Q: How does an antibody cover a surface where greasy side chains sit among charged ones, burying the former without stranding the latter? That is the problem on small ribosomal subunit protein bS6 from a Gammaproteobacteria bacterium.

The target sequence: MDNVMKFYELLLMFDVNQDESTTTSTVDKYKSIIENKKGSVDRQEDWGTIKLAYMINKNNKARYILLNFQGNNEILDELTNLIKFNDSIIRHIFINQEQKITEPSIMMSNKERA

The starting Fv: VH: QVQLVQSGAEVKKPGSSVKVSCKASGGTFRNSAVSWVRQAPGQGLEWMGWIIPAADFDNYAQKFQGRVIITADESSNTAYMELNSLKSEDTAVYYCAKTPSPSGSFFGDLLSLQLEIWGQGTMVTVSS VL: DIVLTQTPLSLPVSLGDQASISCRSSQSLLDKNIVNFLHWYLQKPGQSPKLLIYKISNRASGVPDRFSGSGSGTDFTLKISRVEAEDLGVYFCSQSNILLPITFGAGTKLELK

A model of the two together, with the target as the first chain:
């Protein structure tokens, strides 16, 4: 039994053939689930549409959304289930973090990534 | 200072499997990605796959899909690569290598995936 | 797949020479919002590869300042201002992306004339 809130980073890759409002609605739904179950969303970034080096499920582009949040196993289980049944999400990765992350990443900088 | 120590050389018959271990000492695999890279005699480097031990995600090169299994045991700071259905062309040195362990965002700070620390390599010879 | 083409494949030098190694990618690494990064590794005879340069131009810890990396788009260069005996070996360029396969160039062997 693990009700302890832990820090997570979630990377989502969305099919770009979906309406932009559908992607936004999906992310908002996930944020609401986190918050309604007493978690919190610490950071959200939209990296935009990025060309993939390889085709993934016949996609050569994806929209990347990055979330940092606090949640427990109940939150992760629910999000994982919803993500698995959402055909517009090409890939997802959860990373357990040791601390809260709020600062913008290098992907949100106007400076060259190097 | 983190070091990666790999298991010893192995000689295998075609059709069998090999499991190579990679133990972190002086640190941990937490908050990093661990790749497996092989090098056939006289050849270049070939990436096989990686695992993020802090996550439930691994990824394999297309060539090895269905034959390679990469795992990690956080309690022992050890990663493993198992290659099944061995063929003579699988004769190579197998390296484990890890990215830096950032203090911040994994995807934001480690997107580049440079392989900072490499194990000493494990020779696997496949011969009848 | 992103293909990295290294030239030359063999680079004979005398100690003290300047050396320049090229890596060309089949696709731009820095344009069109592509999230791919270019690195350089050195494998000395009988040793494991070691990280030399990451993200085009950043030297890894302990790497002498005679090594420099540069480039953009599809064209990348590793330069050694004065070759020393310890620099001999095979140099590999590599590109990486968190969700996609890592690829390596075929290598450039830096060797004595």
């Amino acid at each position: 039994m693990d009700n302890v809130m832990k820090f997570y980073e979630l990377l989502l890759m969305f099919d770009v053939n979906q309406d932009e409002s559908t992607t936004t609605s999906t992310v908002d739904k996930y944020k609401s689930i986190i918050e309604n179950k007493k978690g919190s969303v610490d950071r959200q970034e939209d990296w935009g549409t990025i060309k993939l080096a390889y085709m993934i499920n016949k996609n050569n582009k994806a929209r990347y959304i990055l979330l940092n949040f606090q949640g427990n196993n109940e939150i992760l289980d629910e999000l994982t289930n919803l993500i698995k049944f959402n055909d517009s999400i090409i890939r997802h990765i959860f990373i357990n973090q040791e601390q809260k992350i709020t600062e913008p990443s290098i992907m949100m900088s106007n400076k060259e990534r190097a | 200072q983190v070091q990666l120590v790999q298991s010893g050389a192995e000689v295998k018959k075609p059709g069998s499997s090999v499991k190579v271990s990679c133990k972190a000492s002086g640190g941990t695999f937490r908050n990093s990605a661990v790749s497996w890279v092989r090098q056939a005699p006289g050849q270049g480097l070939e990436w096989m796959g990686w695992i993020i031990p802090a996550a439930d995600f691994d990824n394999y090169a297309q060539k090895f899909q269905g034959r390679v299994i990469i795992t990690a045991d956080e309690s022992s700071n050890t990663a493993y690569m198992e290659l099944n259905s061995l063929k003579s062309e699988d004769t190579a040195v197998y390296y484990c290598a890890k990215t830096p362990s950032p203090s911040g965002s994994f995807f934001g700070d480690l997107l580049s995936l440079q392989l900072e620390i490499w194990g000493q390599g494990t020779m696997v010879t496949v011969s009848s | 797949d992103i293909v990295l083409t290294q030239t030359p494949l063999s680079l004979p030098v005398s100690l003290g020479d300047q050396a320049s190694i090229s890596c060309r990618s089949s696709q731009s690494l820095l344009d069109k919002n592509i999230v791919n990064f270019l690195h350089w590794y050195l494998q000395k005879p009988g040793q494991s590869p070691k990280l030399l340069i990451y993200k085009i131009s950043n030297r890894a810890s302990g790497v002498p300042d005679r090594f420099s990396g540069s480039g953009s788009g599809t064209d990348f260069t590793l330069k050694i201002s004065r070759v020393e005996a310890e620099d001999l070996g095979v140099y590999f360029c590599s590109q990486s992306n968190i969700l996609l396969p890592i690829t390596f160039g075929a290598g450039t062997k830096l060797e004595l004339k």

A: It needs to match both shape and polarity. Every structure here is computed, and every effect on binding is a prediction model's judgment of the interface, not a measurement. Numbering is sequential along each chain, with no antibody scheme. Binder residues are marked heavy or light, and all others are the target's. The best design so far is the template.

Q: What comes of heavy F107P and L111F with light L30M and K55V?

A: Heavy F107, in CDR-H3, lies against target E9, L11, L66, I93 and I95, and its backbone hydrogen-bonds to E9. Heavy L111 meets W47 and M107, while neither light residue has a steady contact. The variant is far less likely to bind, by the model, and has no reliable pose. Proline removes both the ring and the backbone NH, a plausible cause, though the substitutions are not separated.

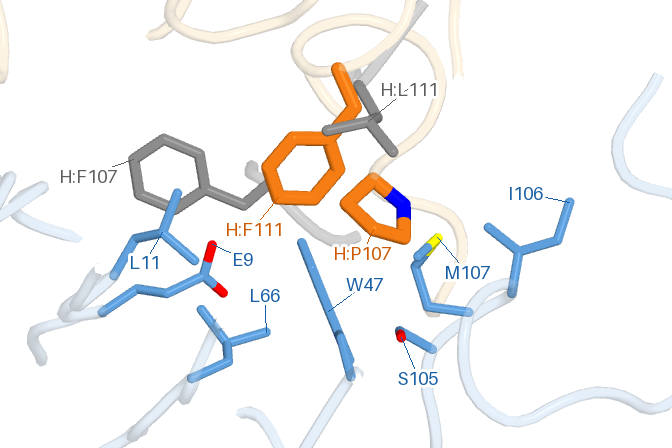
Heavy F107P and L111F near target E9, L11, W47 and M107, with old side chains gray, new ones orange and target residues blue. The close-ups each come from a single predicted structure, whose polar contacts are dashed; some don't hold up in repeat predictions, and the text doesn't count them.

Q: And heavy S105P with light F37A?

A: Heavy S105 hydrogen-bonds to target E9 and R43, while light F37, in CDR-L1, has no regular partner. The pair is predicted to be deleterious. No dependable placement emerges, but losing a hydroxyl suited to both charges may contribute.

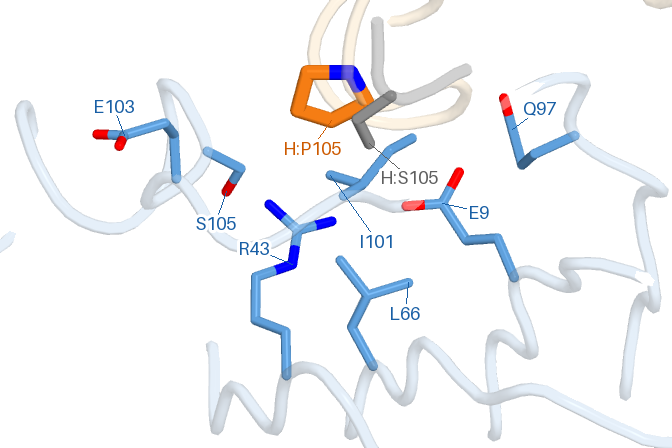
Heavy S105P beside target E9 and R43.

Q: What about heavy A55L and F107M?

A: Heavy A55, in CDR-H2, rests on I95, part of the patch under heavy F107. This round is predicted to destabilize the complex greatly, leaving the pose uncertain. Flexible methionine may replace a flat ring poorly, or leucine may crowd I95.

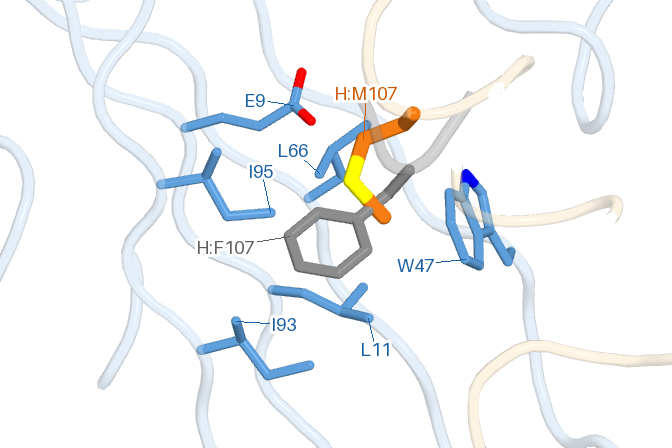
Heavy F107M among target L11, L66, I93 and I95.

Q: How do heavy N31K, A55F and S105N fare with light N33F?

A: Heavy N31 has no steady contact, heavy A55 meets I95, heavy S105 bonds to E9 and R43, and light N33 grazes T49 and I50. By the model, binding becomes much less likely. With no trustworthy pose, crowding at the two small residues is only a guess.

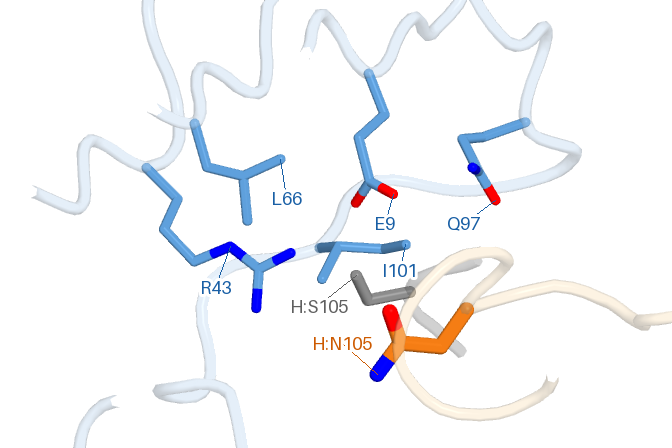
Heavy S105N near target E9 and R43.

Q: Suppose the substitutions are heavy N31G, F57L, F107Y and G108A?

A: Heavy F57 leans on I93, which heavy F107 also covers. Heavy G108 brushes target E9, S105 and I106, and heavy N31 is unengaged. The set is predicted to be strongly deleterious, so the starting design remains the template. The placement is unresolved, and tyrosine's hydroxyl on a greasy patch is just one suspect.

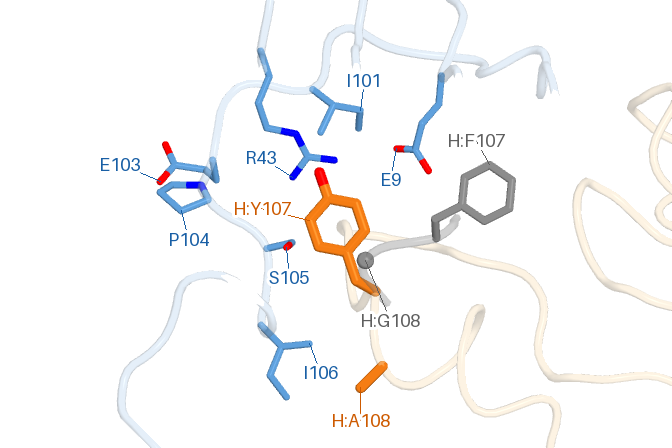
Heavy F107Y and G108A near target E9, R43 and I106.

Q: What happens with heavy A33M plus light I98F and L100Q?

A: Only light L100, in CDR-L3, reaches the target, skimming A53. This round is predicted to be beneficial and becomes the template. Light F98 now lies against L11 and W47, light Q100 brushes I50 and K51, and heavy M33 makes no steady contact. Heavy N59 gains Y54 as heavy A55 loses I95. The added ring plausibly extends hydrophobic coverage, though its share is not isolated.

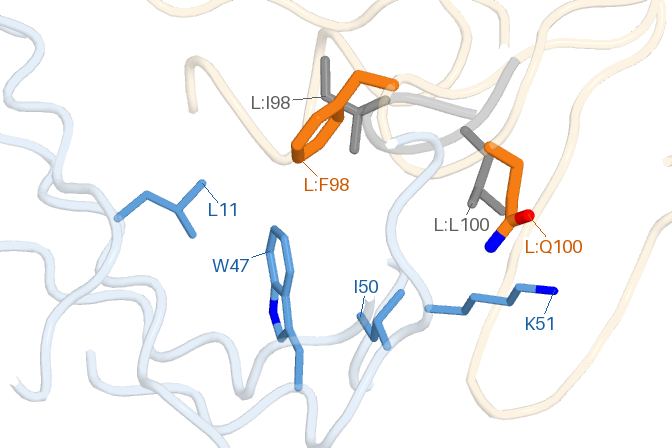
Light I98F and L100Q with target L11, W47, I50 and K51.

Q: And heavy G104W with F106L?

A: Heavy G104 grazes Q97 and I101. Heavy F106 rests on I95 and bonds to E9 through its backbone. A large destabilization of the complex is predicted. Yet leucine keeps both interactions and tryptophan merely brushes Q97, Q99 and I101, so the contacts do not explain it.

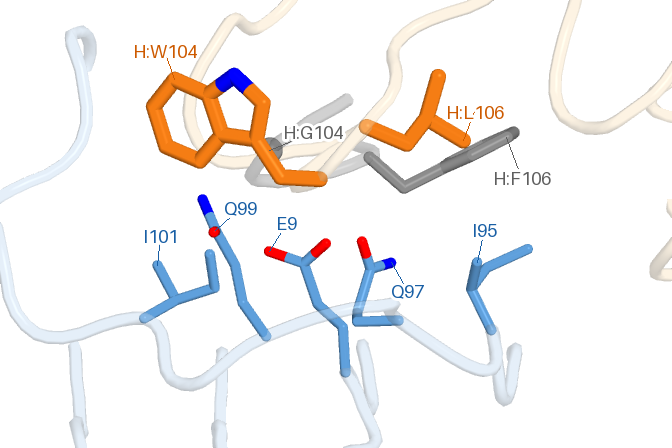
Heavy G104W and F106L near target E9, I95 and Q97.

Q: What of heavy A54E, L110G, S112A and L113A?

A: None of these CDR-H2 and CDR-H3 residues touches the target consistently. The variant is more likely to bind, by the model, and takes over as template. Heavy E54 just reaches I95 and N96, light L99 gains W47, and heavy L111 loses I106. The smaller CDR-H3 residues remain unengaged. They may let the loop settle differently, but the contacts offer no clear reason.

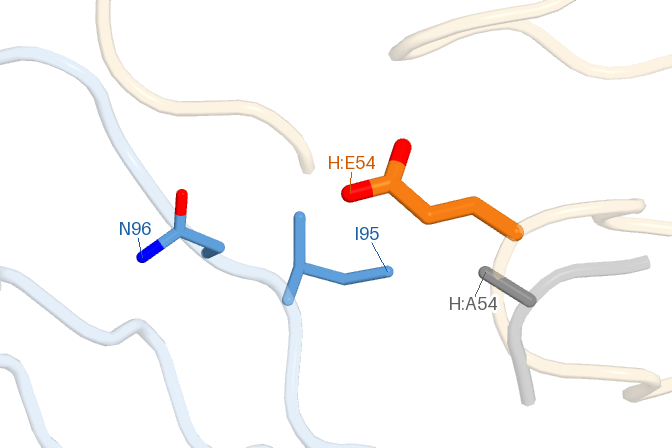
Heavy A54E beside target I95 and N96.

Q: How about heavy R30N, G104K and S105E with light F37Y?

A: In this template, heavy R30 forms a salt bridge with E98, heavy G104 skims Q97, Q99 and I101, heavy S105 bonds to E9 and R43, and light F37 meets I106. The combination is predicted to be highly deleterious. Heavy K104 pairs with E103 and heavy E105 with R43, but the E98 bridge disappears and the new glutamate sits near E9. Repulsion there may outweigh the new pairings.

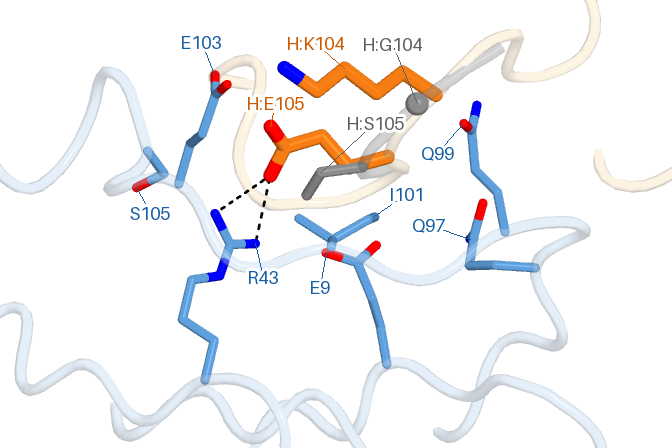
Heavy G104K and S105E with target E9, R43 and E103.

Q: What follows from heavy D58Y with light I34V and L99Y?

A: Heavy D58 makes backbone hydrogen bonds with Y54 and R91, light I34 contacts I50, and light L99 sits against W47 and Y64. The predicted effect is neutral, and the template stays. The R91 bond survives while both light positions keep only glancing contacts, suggesting some tolerance here.

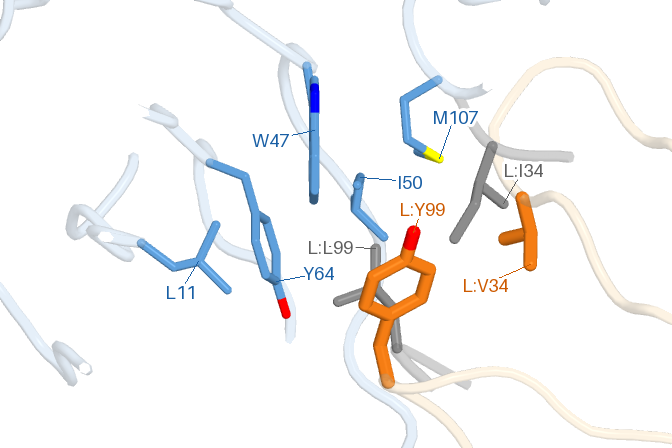
Light I34V and L99Y near target W47, I50 and Y64.

Q: And heavy G108E with light F37Y?

A: Heavy G108 lightly touches target E9, S105 and I106, and light F37 rests on I106. By the model, binding is about as likely as before, so neither is kept. The glutamate settles against target S105 and heavy N31 bonds to N96's backbone, but the tyrosine loosens from I106 and light L99 loses W47. Gains and losses may cancel.

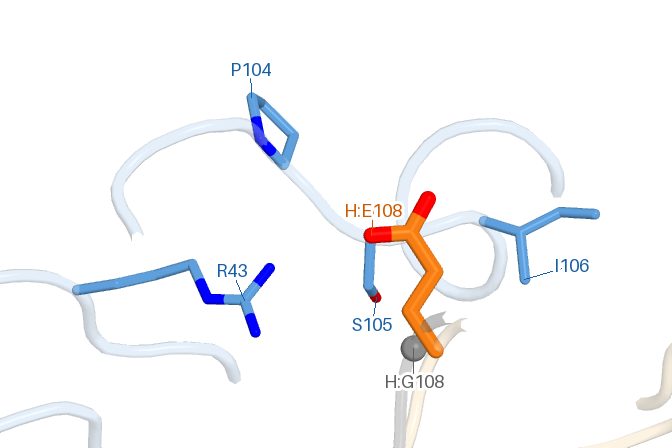
Heavy G108E beside target R43, S105 and I106.

Q: What do light K32G and I56T do?

A: Neither residue, in CDR-L1 and CDR-L2 respectively, has a steady partner. The pair is predicted to stabilize the complex and enters the template. Light G32 just grazes K111, and light T56 stays unengaged. Removing a positive charge near that target lysine might help, but the contacts give little evidence.

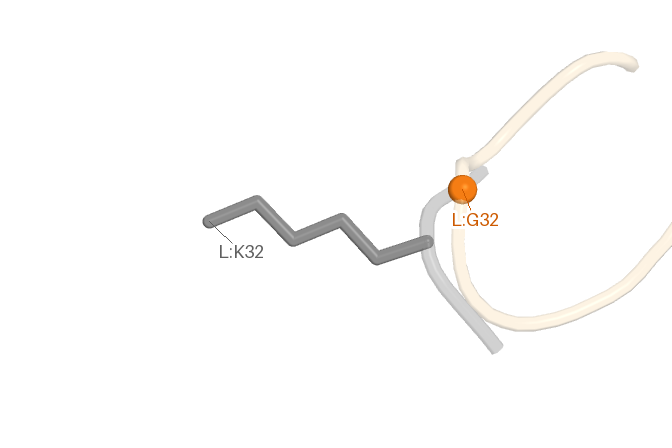
Light K32G, with no target residue close enough to draw.

Q: How do heavy D58E, S103L and F107V turn out?

A: Heavy D58 and S103 make backbone hydrogen bonds to R91 and Q99 respectively, and heavy F107 still covers its hydrophobic patch. This variant is much less likely to bind, by the model, and lacks a credible pose. Valine is probably too short to span the patch, although the other substitutions may contribute.

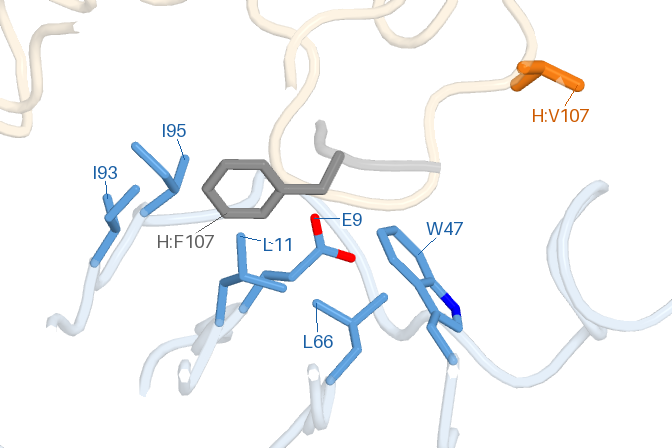
Heavy F107V among target L11, L66, I93 and I95.

Q: What about heavy F57V, D58G and F106N?

A: Heavy F57 lies against R91 and I93, and heavy D58 bonds to R91. Heavy F106 covers I95, with backbone bonds to E9 and Q97. The round is predicted to be severely deleterious. Valine retains only I93, glycine hardly reaches R91, and asparagine merely brushes E9. Contacts with Y54 and M107 elsewhere also go, suggesting a broad loosening.

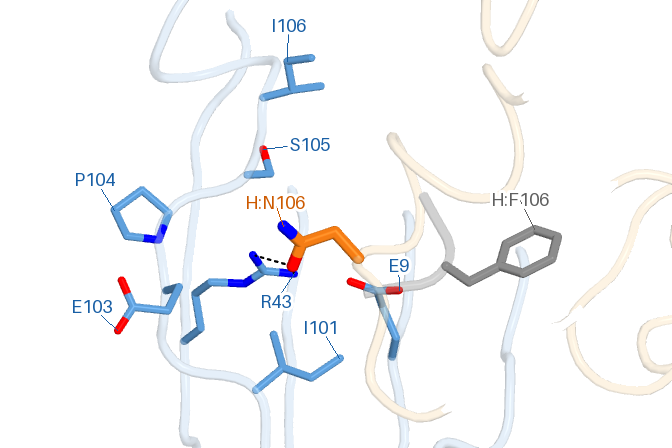
Heavy F106N near target E9, R43 and I101.

Q: And heavy S103H and F107N with light P101W?

A: Heavy S103 bonds to Q99, heavy F107 holds E9 and the hydrophobic patch, and light P101 touches A53. These are predicted to destabilize the complex sharply, so the template stands. The pose shifts: asparagine bonds to R43, histidine finds no steady partner, tryptophan meets A53 and Y54, and heavy F106 moves onto L11. Apparently none of this makes up for the lost interactions.

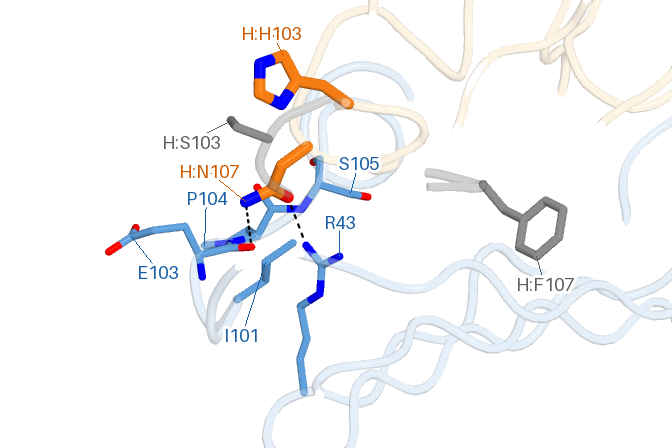
Heavy S103H and F107N near target R43, I101 and E103.

Q: Which design comes out best overall?

A: It carries heavy A33M, A54E, L110G, S112A and L113A with light K32G, I56T, I98F and L100Q. By the model, it is far more likely to bind than the start, with moderate confidence in its interface.

Its sequence: VH: QVQLVQSGAEVKKPGSSVKVSCKASGGTFRNSMVSWVRQAPGQGLEWMGWIIPEADFDNYAQKFQGRVIITADESSNTAYMELNSLKSEDTAVYYCAKTPSPSGSFFGDGLAAQLEIWGQGTMVTVSS VL: DIVLTQTPLSLPVSLGDQASISCRSSQSLLDGNIVNFLHWYLQKPGQSPKLLIYKTSNRASGVPDRFSGSGSGTDFTLKISRVEAEDLGVYFCSQSNFLQPITFGAGTKLELK

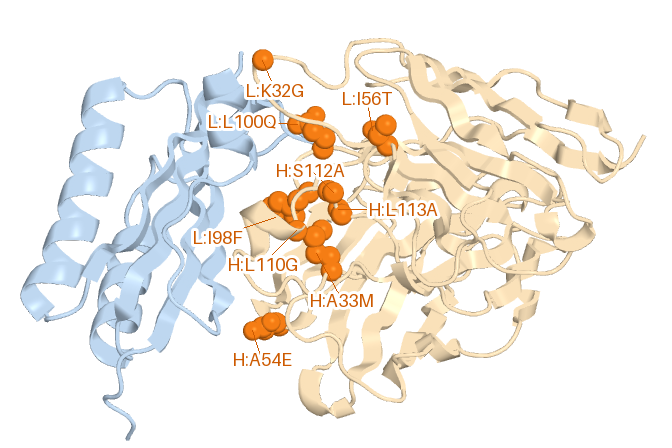
The whole final complex, with the target pale blue, the binder pale orange and side chains that differ from the start as orange spheres.

Q: So what does this target want from a binder?

A: The predictions favor phenylalanine at heavy 107 over L11, L66, I93 and I95, supported by rings at heavy 57, heavy 106 and light 98. They favor a small hydroxyl at heavy 105 for E9 and R43, glycine at heavy 104, and CDR-H3 backbone bonds to E9, Q97 and Q99. Leucines at light 99 and heavy 111 extend the modelled coverage to W47, Y64 and M107.

Predicted gains come from changing positions with little or no prior contact. The things to avoid are replacing heavy F106 or F107, even conservatively, enlarging heavy G104, and putting proline, asparagine or glutamate at heavy 105. Because every round combines substitutions, each single-position preference remains an inference.